Mutations in a minibinder against a Pseudidiomarina DUF1566 protein

The target was a DUF1566 domain-containing protein from Pseudidiomarina, possibly a single domain of it.

Target sequence: MKTMMGVIGIILCMPTAWASTPQWEPCWYGQELTEQGCQGSIALLSAYDARQVLRANSRWRLPTPKEVDDLIATEGFTALRQHASNTNVSHILTDEFMAHGTEFLTTTVHIESGRTELQPWRKPVLVIWINLDRPE

Starting minibinder sequence: NNEPEMTAKEQFDLFVDIKDEDVEKLAEMIKGKSIDERRDIVKNFIKEKYADKFKKYSDKNADKARIKIAMIRVHYIEEQQ

Co-folded model of the target and the binder:
Amino acid sequence: MKTMMGVIGIILCMPTAWASTPQWEPCWYGQELTEQGCQGSIALLSAYDARQVLRANSRWRLPTPKEVDDLIATEGFTALRQHASNTNVSHILTDEFMAHGTEFLTTTVHIESGRTELQPWRKPVLVIWINLDRPE
Amino acid sequence: NNEPEMTAKEQFDLFVDIKDEDVEKLAEMIKGKSIDERRDIVKNFIKEKYADKFKKYSDKNADKARIKIAMIRVHYIEEQQ
């Protein structure tokens, strides 16, 4: 009799990785999804402005640096990258912050290289939300 | 004594919560003041007006954050003058 405990144990040991796939908004902040894809102007936000938006929109959160790195690696990111190239801004806002001297800095991720860079709290950058609503 | 320290994320959330009108008041109150006087003025203002935001922190653990948060906001108003 083959035991199922090893298979069950493996499944039970991986629930967090399996259960926590983020649901990305399909478009950069400021754009709307249409039948022709994401349309409209990208609205760049500073970390300050992004927090104000989040206070009014409990369905959203900022991504972590790791989540952005994973997004950039997907084939689906090709269209997002192309739209962002029209903005002269190449960095995506994350949820990571540092207090440094007389400044607050946020971790941003470069859309081409995936490298992180610290940005001042007032610097407008690209924003794409994670949607906290359960997908159907 | 094991009172919590404010994380950078907690400090930034509070930093965003300070109303622009309060920052403008602080900028006016500290005009012409020495660095030590400015630090005291902003510390006391934030401690009094935003007391609810610091309920779980002692003054020892919170005063540095109060000063930092307020002075960063005021600095940017002063640069625009």
């Amino acid at each position: 009799m083959k035991t199922m405990m090893g298979v069950i144990g493996i499944i039970l040991c991986m629930p967090t990785a399996w259960a926590s796939t983020p649901q990305w908004e399909p478009c950069w902040y400021g754009q709307e999804l249409t039948e022709q894809g994401c349309q409209g102007s990208i609205a760049l936000l500073s970390a300050y402005d992004a927090r104000q938006v989040l206070r009014a929109n409990s369905r959203w959160r900022l991504p972590t640096p790791k989540e952005v790195d994973d997004l950039i690696a997907t084939e689906g990111f090709t269209a997002l990258r192309q739209h962002a190239s029209n903005t002269n801004v190449s960095h995506i806002l994350t949820d990571e912050f540092m207090a440094h001297g007389t400044e607050f800095l946020t971790t941003t991720v470069h859309i081409e290289s995936g490298r992180t860079e610290l940005q001042p709290w007032r610097k407008p950058v690209l924003v794409i939300w994670i949607n906290l609503d359960r997908p159907e | 004594n094991n009172e919590p320290e404010m994380t950078a994320k907690e400090q930034f959330d509070l930093f965003v919560d300070i109303k622009d009108e309060d920052v403008e008041k602080l900028a006016e109150m500290i005009k012409g003041k020495s660095i030590d006087e400015r630090r005291d003025i902003v510390k006391n203002f934030i401690k009094e007006k935003y007391a609810d935001k610091f309920k779980k922190y002692s003054d020892k653990n919170a005063d540095k954050a109060r000063i930092k948060i307020a002075m960063i906001r005021v600095h940017y108003i002063e640069e625009q003058q």

None of these binders was made or assayed, and all structures and binding effects are computed predictions.

The first candidate carried F15Q/K68Q. In the starting binder, F15 on helix 1 lay against the target's F104 and W121, while K68 on helix 4 only grazed the target's A99, H100 and G101. Predicted affinity rose sharply, and this candidate became the template, the design on which further mutations were made. Q15 kept only the F104 contact, while Q68 settled against A99 and hydrogen-bonded to the backbone of G101. Elsewhere, the binder's D17 and E79 gained salt bridges to the target's R51 and R122, respectively, and its H75 met the target's T102. Better anchoring of helix 4 was a plausible cause, although this comparison could not separate the two mutations.

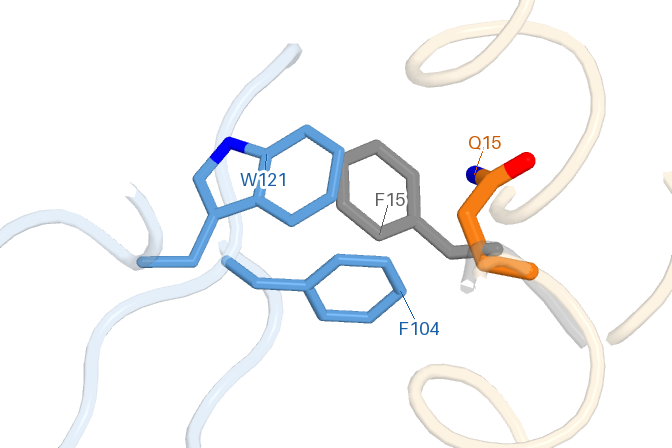
F15Q, with the old side chain in gray, the new one in orange and target residues F104 and W121 in blue. These views use one predicted model apiece and draw its polar contacts as dashes; the text goes by what most predictions agree on, which may be fewer bonds.

E79K reversed the charge of the helix 4 glutamate that paired with the target's R122. The candidate was expected to be a much weaker binder, and the template kept E79. No reliable bound arrangement emerged, but a lysine here would presumably have replaced attraction to the arginine with repulsion.

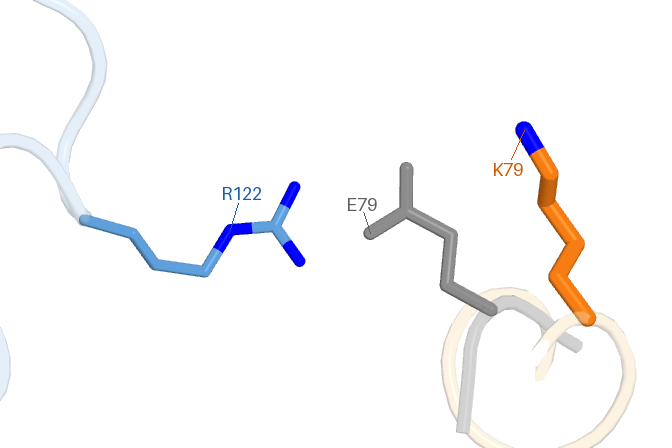
E79K, overlaid on the template's pose, beside target residue R122.

D17Q/I72F altered both contacting helices. The binder's D17 had formed salt bridges with the target's R51 and R55, and its I72 had rested on the target's T102, E103 and F104. Predicted affinity fell steeply, and neither mutation was kept. The binder could not be placed with confidence. Removing a charge near two arginines and forcing a rigid ring into an isoleucine's space could each have done harm, and their shares remained unknown.

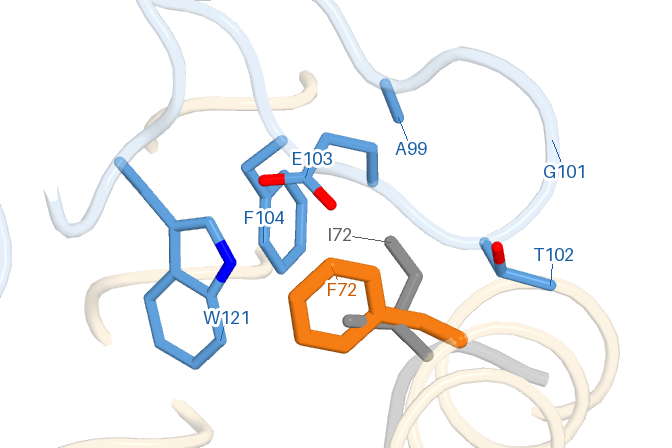
I72F, overlaid on the template's pose, with target residues including T102, E103, F104 and W121.

V16I added one carbon to a helix 1 side chain that sat among Y48, R51 and Q52 of a target helix. This was expected to reduce affinity greatly, so valine stayed. The modelled complex was too uncertain to supply new contacts. One reading was that the two helices approached too closely here to admit even a slightly larger branched residue.

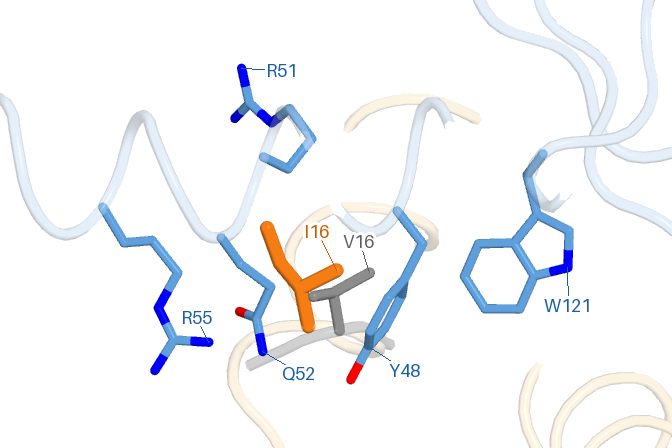
V16I among target residues Y48, R51, Q52, R55 and W121.

The next candidate, F12W, enlarged a helix 1 ring surrounded by the target's A47, Y48, R51, F97, F104 and W121. Its predicted affinity was far lower than the template's, and it was set aside. There was no dependable pose to inspect. The largely aromatic pocket probably matched a phenyl ring better than the longer indole of tryptophan.

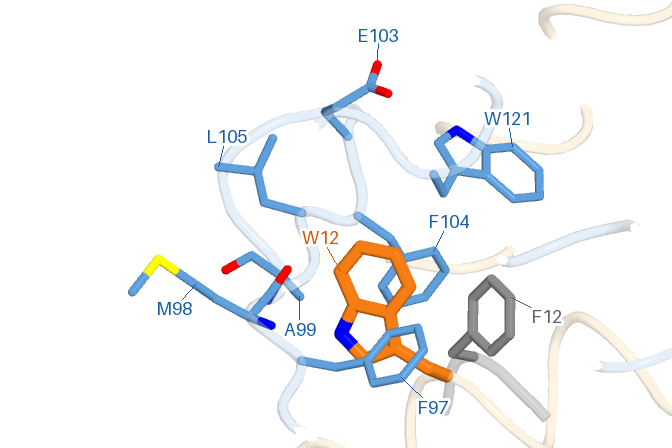
F12W, superimposed on the template's pose, with target residues including F97, F104 and W121.

Y76W enlarged a ring on helix 4, where the tyrosine had leaned on the target's W121 and R122. Predicted affinity increased, and the template now carried F15Q/K68Q/Y76W. W76 touched the target's F104 and W121, suggesting that the broader ring covered this aromatic surface better. The gain came even though the binder's Q68 lost its contacts with the target's A99 and G101, and the binder's E79 came near the similarly charged E103 of the target. A close approach of positive charges, between the binder's K9 and the target's R51, also disappeared.

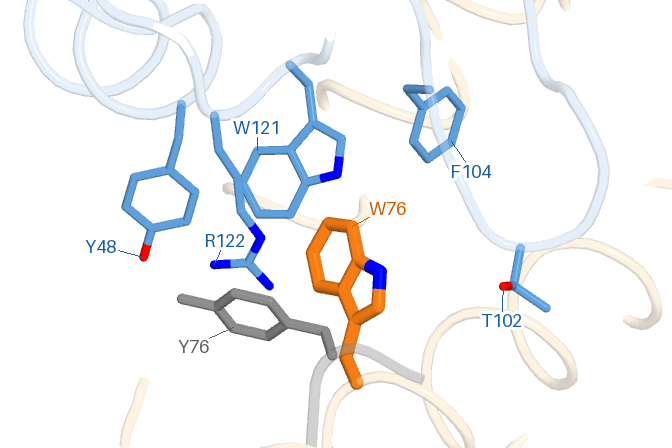
Y76W with target residues Y48, T102, F104, W121 and R122.

M71K put a charge on helix 4 in place of a methionine that had no consistent contact with the target. Predicted affinity decreased markedly, and M71 was retained. The candidate had no well-defined binding mode, and the contacts did not explain the loss. Methionine may have supported the binder's own packing, or a charge may have been poorly tolerated at the edge of the interface.

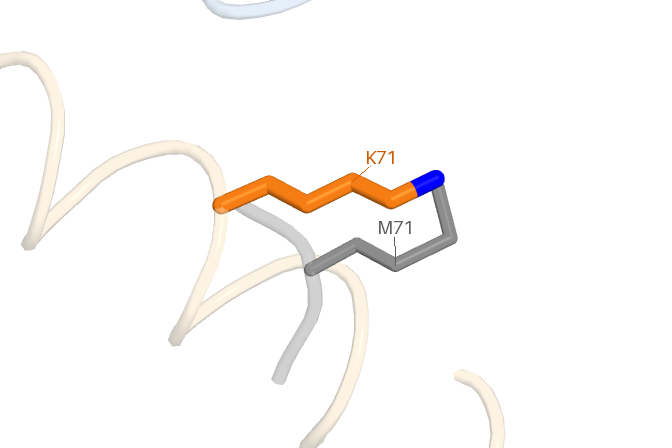
M71K, with no target residue near enough to be drawn.

H75D replaced a helix 4 histidine that lay against the target's T102 and hydrogen-bonded to it. A far weaker binder was expected, and the mutation was dropped. Its position on the target was unresolved. Aspartate was probably too short to reproduce the histidine's contact, and it would also have added negative charge near the target's E103.

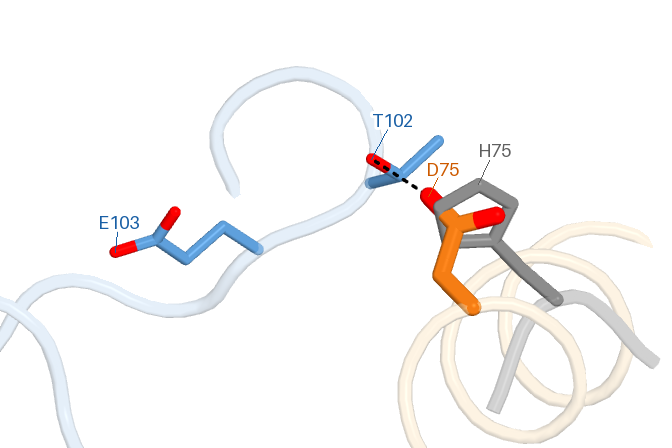
H75D beside target residues T102 and E103.

On helix 1, K9E reversed the charge of a lysine that ran alongside the target's D95 and F97. Predicted affinity fell a long way, leaving the template unchanged. E9 only brushed the target's R51 and F97. The binder's A8 also lost its contact with F97, its D13 stopped packing against R51, and its D17 lost the salt bridge to that arginine. New contacts made by the binder's F12, Q15 and W76 evidently did not compensate. An acid near D95 may have shifted this part of the helix.

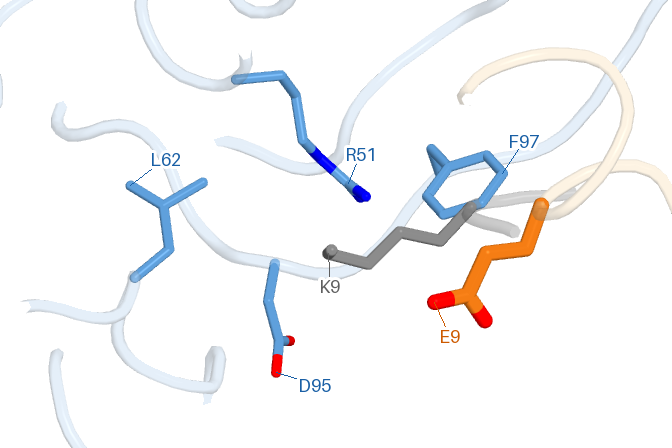
K9E with target residues R51, L62, D95 and F97.

D13R made the opposite charge swap one turn along, at an aspartate that touched the target's R51 and formed a salt bridge with it. The mutation was expected to reduce affinity severely and was not carried forward. No trustworthy complex was obtained. The likely difficulty was a long, positive side chain facing the target's R51 and R55.

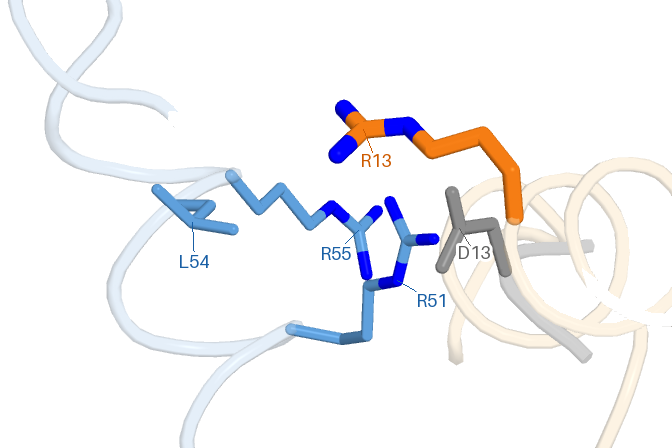
D13R near target residues R51, L54 and R55.

D13P/Q15V changed the same aspartate, the partner of the target's R51, together with the binder glutamine that rested on the target's F104. Predicted affinity was much lower, and both mutations were discarded. The prediction did not settle on a bound structure. Proline lacks the backbone amide hydrogen used within a helix and could have distorted helix 1, but valine also favors helices less than glutamine does, so neither could be singled out.

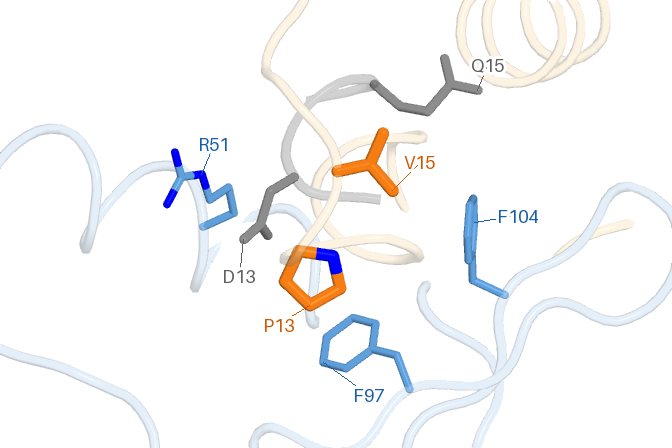
D13P/Q15V, overlaid on the template's pose, with target residues R51, F97 and F104.

I72S placed a small polar residue on helix 4, where isoleucine had covered the target's T102 and F104. There was a large decrease in predicted affinity, so I72 remained. Although the new contacts could not be read reliably, serine would probably have left the F104 ring without much of its hydrophobic cover.

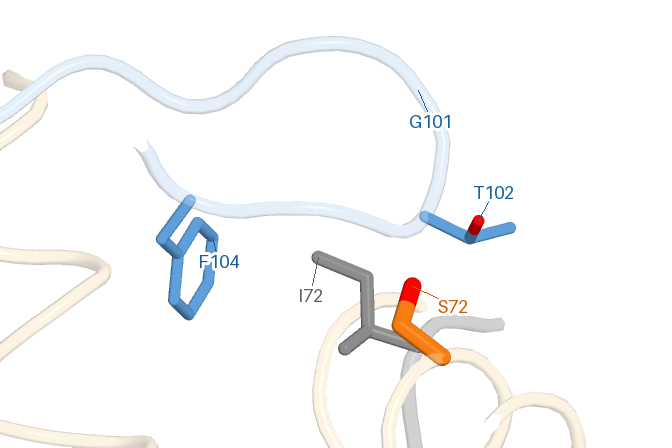
I72S with target residues G101, T102 and F104.

W76F trimmed the helix 4 ring that lay against the target's F104 and W121. The candidate was expected to be a much weaker binder than the template, which kept tryptophan. F76 touched the target's Y48, W121 and R122, and the binder's F12, Q15 and I72 each picked up contacts, so the contacts alone did not account for the result. Phenylalanine has less surface than tryptophan and, unlike tryptophan or tyrosine, no polar group, and either difference may have mattered.

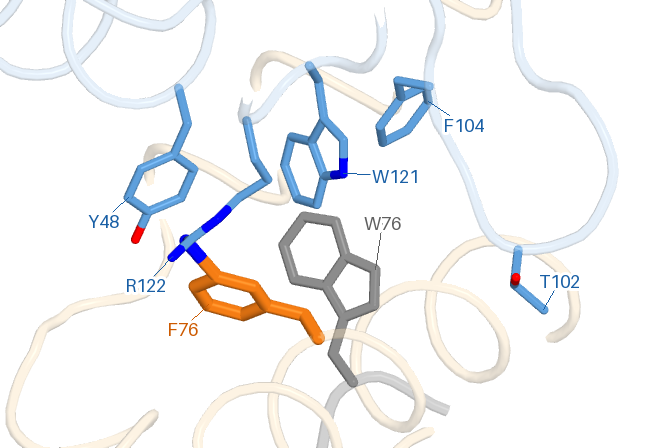
W76F with target residues Y48, T102, F104, W121 and R122.

Q15F returned the starting residue to a helix 1 position where glutamine touched only the target's F104. This was expected to enhance affinity, and the candidate became the template. F15 reached both F104 and the target's W121, probably filling that aromatic patch better than a polar amide could. The binder's Q68 regained its contact with the target's A99 and its hydrogen bond to G101, and the binder's M71 now met G101 too, while its W76 moved off F104. In hindsight, K68Q was the likelier source of the first candidate's gain, although position 76 had changed in between.

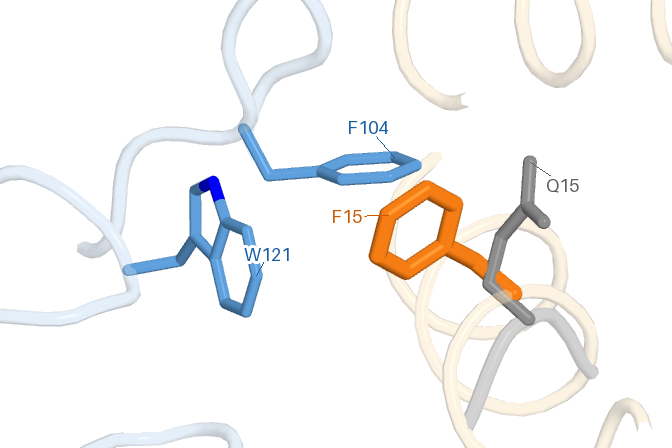
Q15F beside target residues F104 and W121.

F15M/Q68M put methionine in place of both the ring lying on the target's F104 and W121 and the glutamine engaging the target's A99 and G101. Predicted affinity fell sharply, and the template stood. M15 kept the same partners, but M68 lay against F104 and made no backbone hydrogen bond. The binder's F12, M71 and H75 lost contact with the target's Y48, G101 and T102, respectively, while its I72 gained W121. Losing the hydrogen bond may have loosened helix 4, though the missing ring at position 15 could also have contributed.

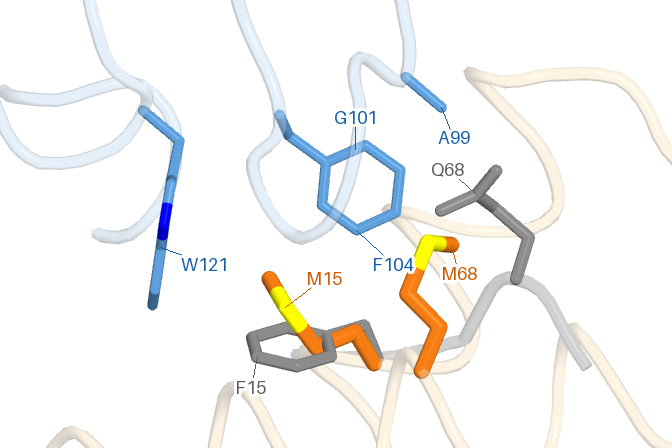
F15M/Q68M with target residues A99, G101, F104 and W121.

F12W was then tried on the template containing F15 and W76, in which F12 nestled among the target's A47, Y48, F97, F104 and W121. Predicted affinity was lower, though by less than in the earlier background, and phenylalanine stayed. W12 touched all the same residues, while the binder's V16 lost contact with the target's Q52. The pocket seemed able to take the larger ring, perhaps at the cost of nudging helix 1 out of place.

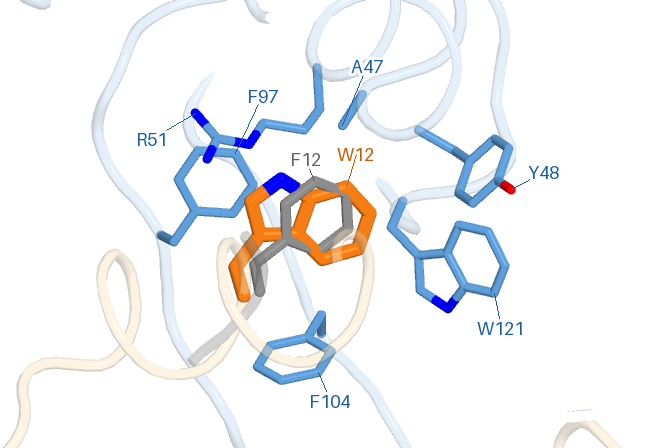
F12W among target residues A47, Y48, R51, F97, F104 and W121.

D13A removed the helix 1 carboxylate that paired with the target's R51. Predicted affinity was essentially unchanged, and the template kept D13. A13 still touched R51 without the salt bridge, and the binder's K9 gained a salt bridge to the target's D95. Either the original ion pair contributed little or the new one made up for it. This suggested that D13R had suffered more from the added arginine than from the missing aspartate.

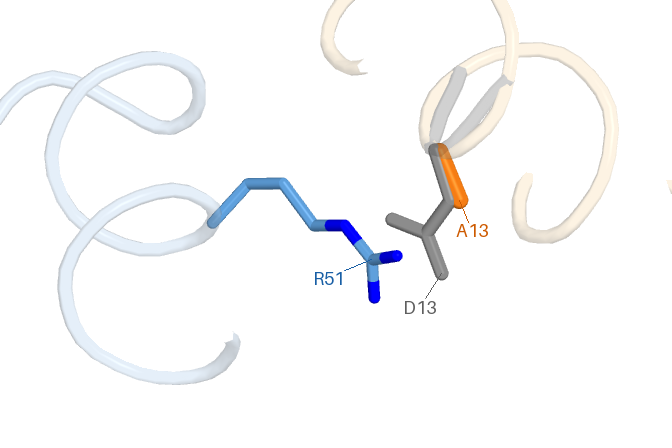
D13A beside target residue R51.

The best design overall was the template produced by Q15F, which differed from the start only by K68Q/Y76W. Its predicted affinity was far higher than that of the starting binder, and its interface was modelled with confidence.

Final minibinder sequence: NNEPEMTAKEQFDLFVDIKDEDVEKLAEMIKGKSIDERRDIVKNFIKEKYADKFKKYSDKNADKARIQIAMIRVHWIEEQQ

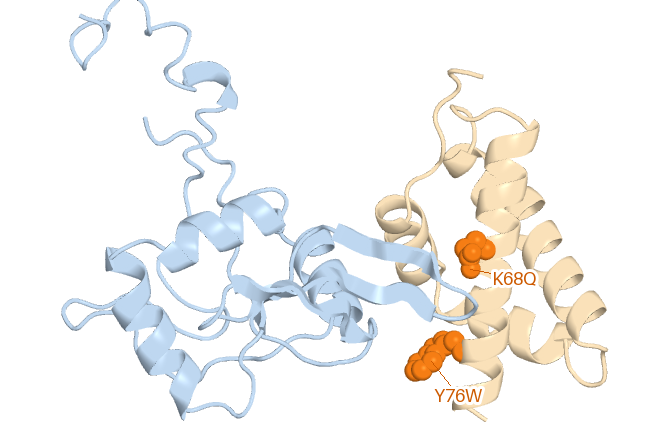
The whole final complex, with the target in pale blue, the binder in pale orange and the binder's Q68 and W76 side chains as orange spheres.

Taken together, the predictions favored a binder that covered the target's aromatic surface of Y48, F97, F104 and W121 with closely fitted hydrophobic side chains. On the binder's helix 1, that meant phenylalanine at positions 12 and 15 and valine at 16, with A8 and Q11 making contacts that were never varied. On helix 4, it meant isoleucine at 72 and tryptophan at 76. Extra bulk was favored at position 76 but disfavored at 12 and 16.

Around that core, the predictions favored glutamine at binder position 68, within hydrogen-bonding reach of the target's G101 backbone, along with methionine at 71 and histidine at 75. The preferred charges complemented the target, with lysine at 9 near D95 and glutamate at 79 facing R122. Aspartate at 17 faced the target's R51 and R55, though its contribution was never isolated, and position 13 accepted either aspartate or alanine. The predictions argued against positive charge at binder positions 13, 71 and 79, negative charge at 9 and 75, serine at 72 and phenylalanine at 76. Proline within helix 1 and an aromatic ring at 72 also looked best avoided, but that evidence came only from paired mutations.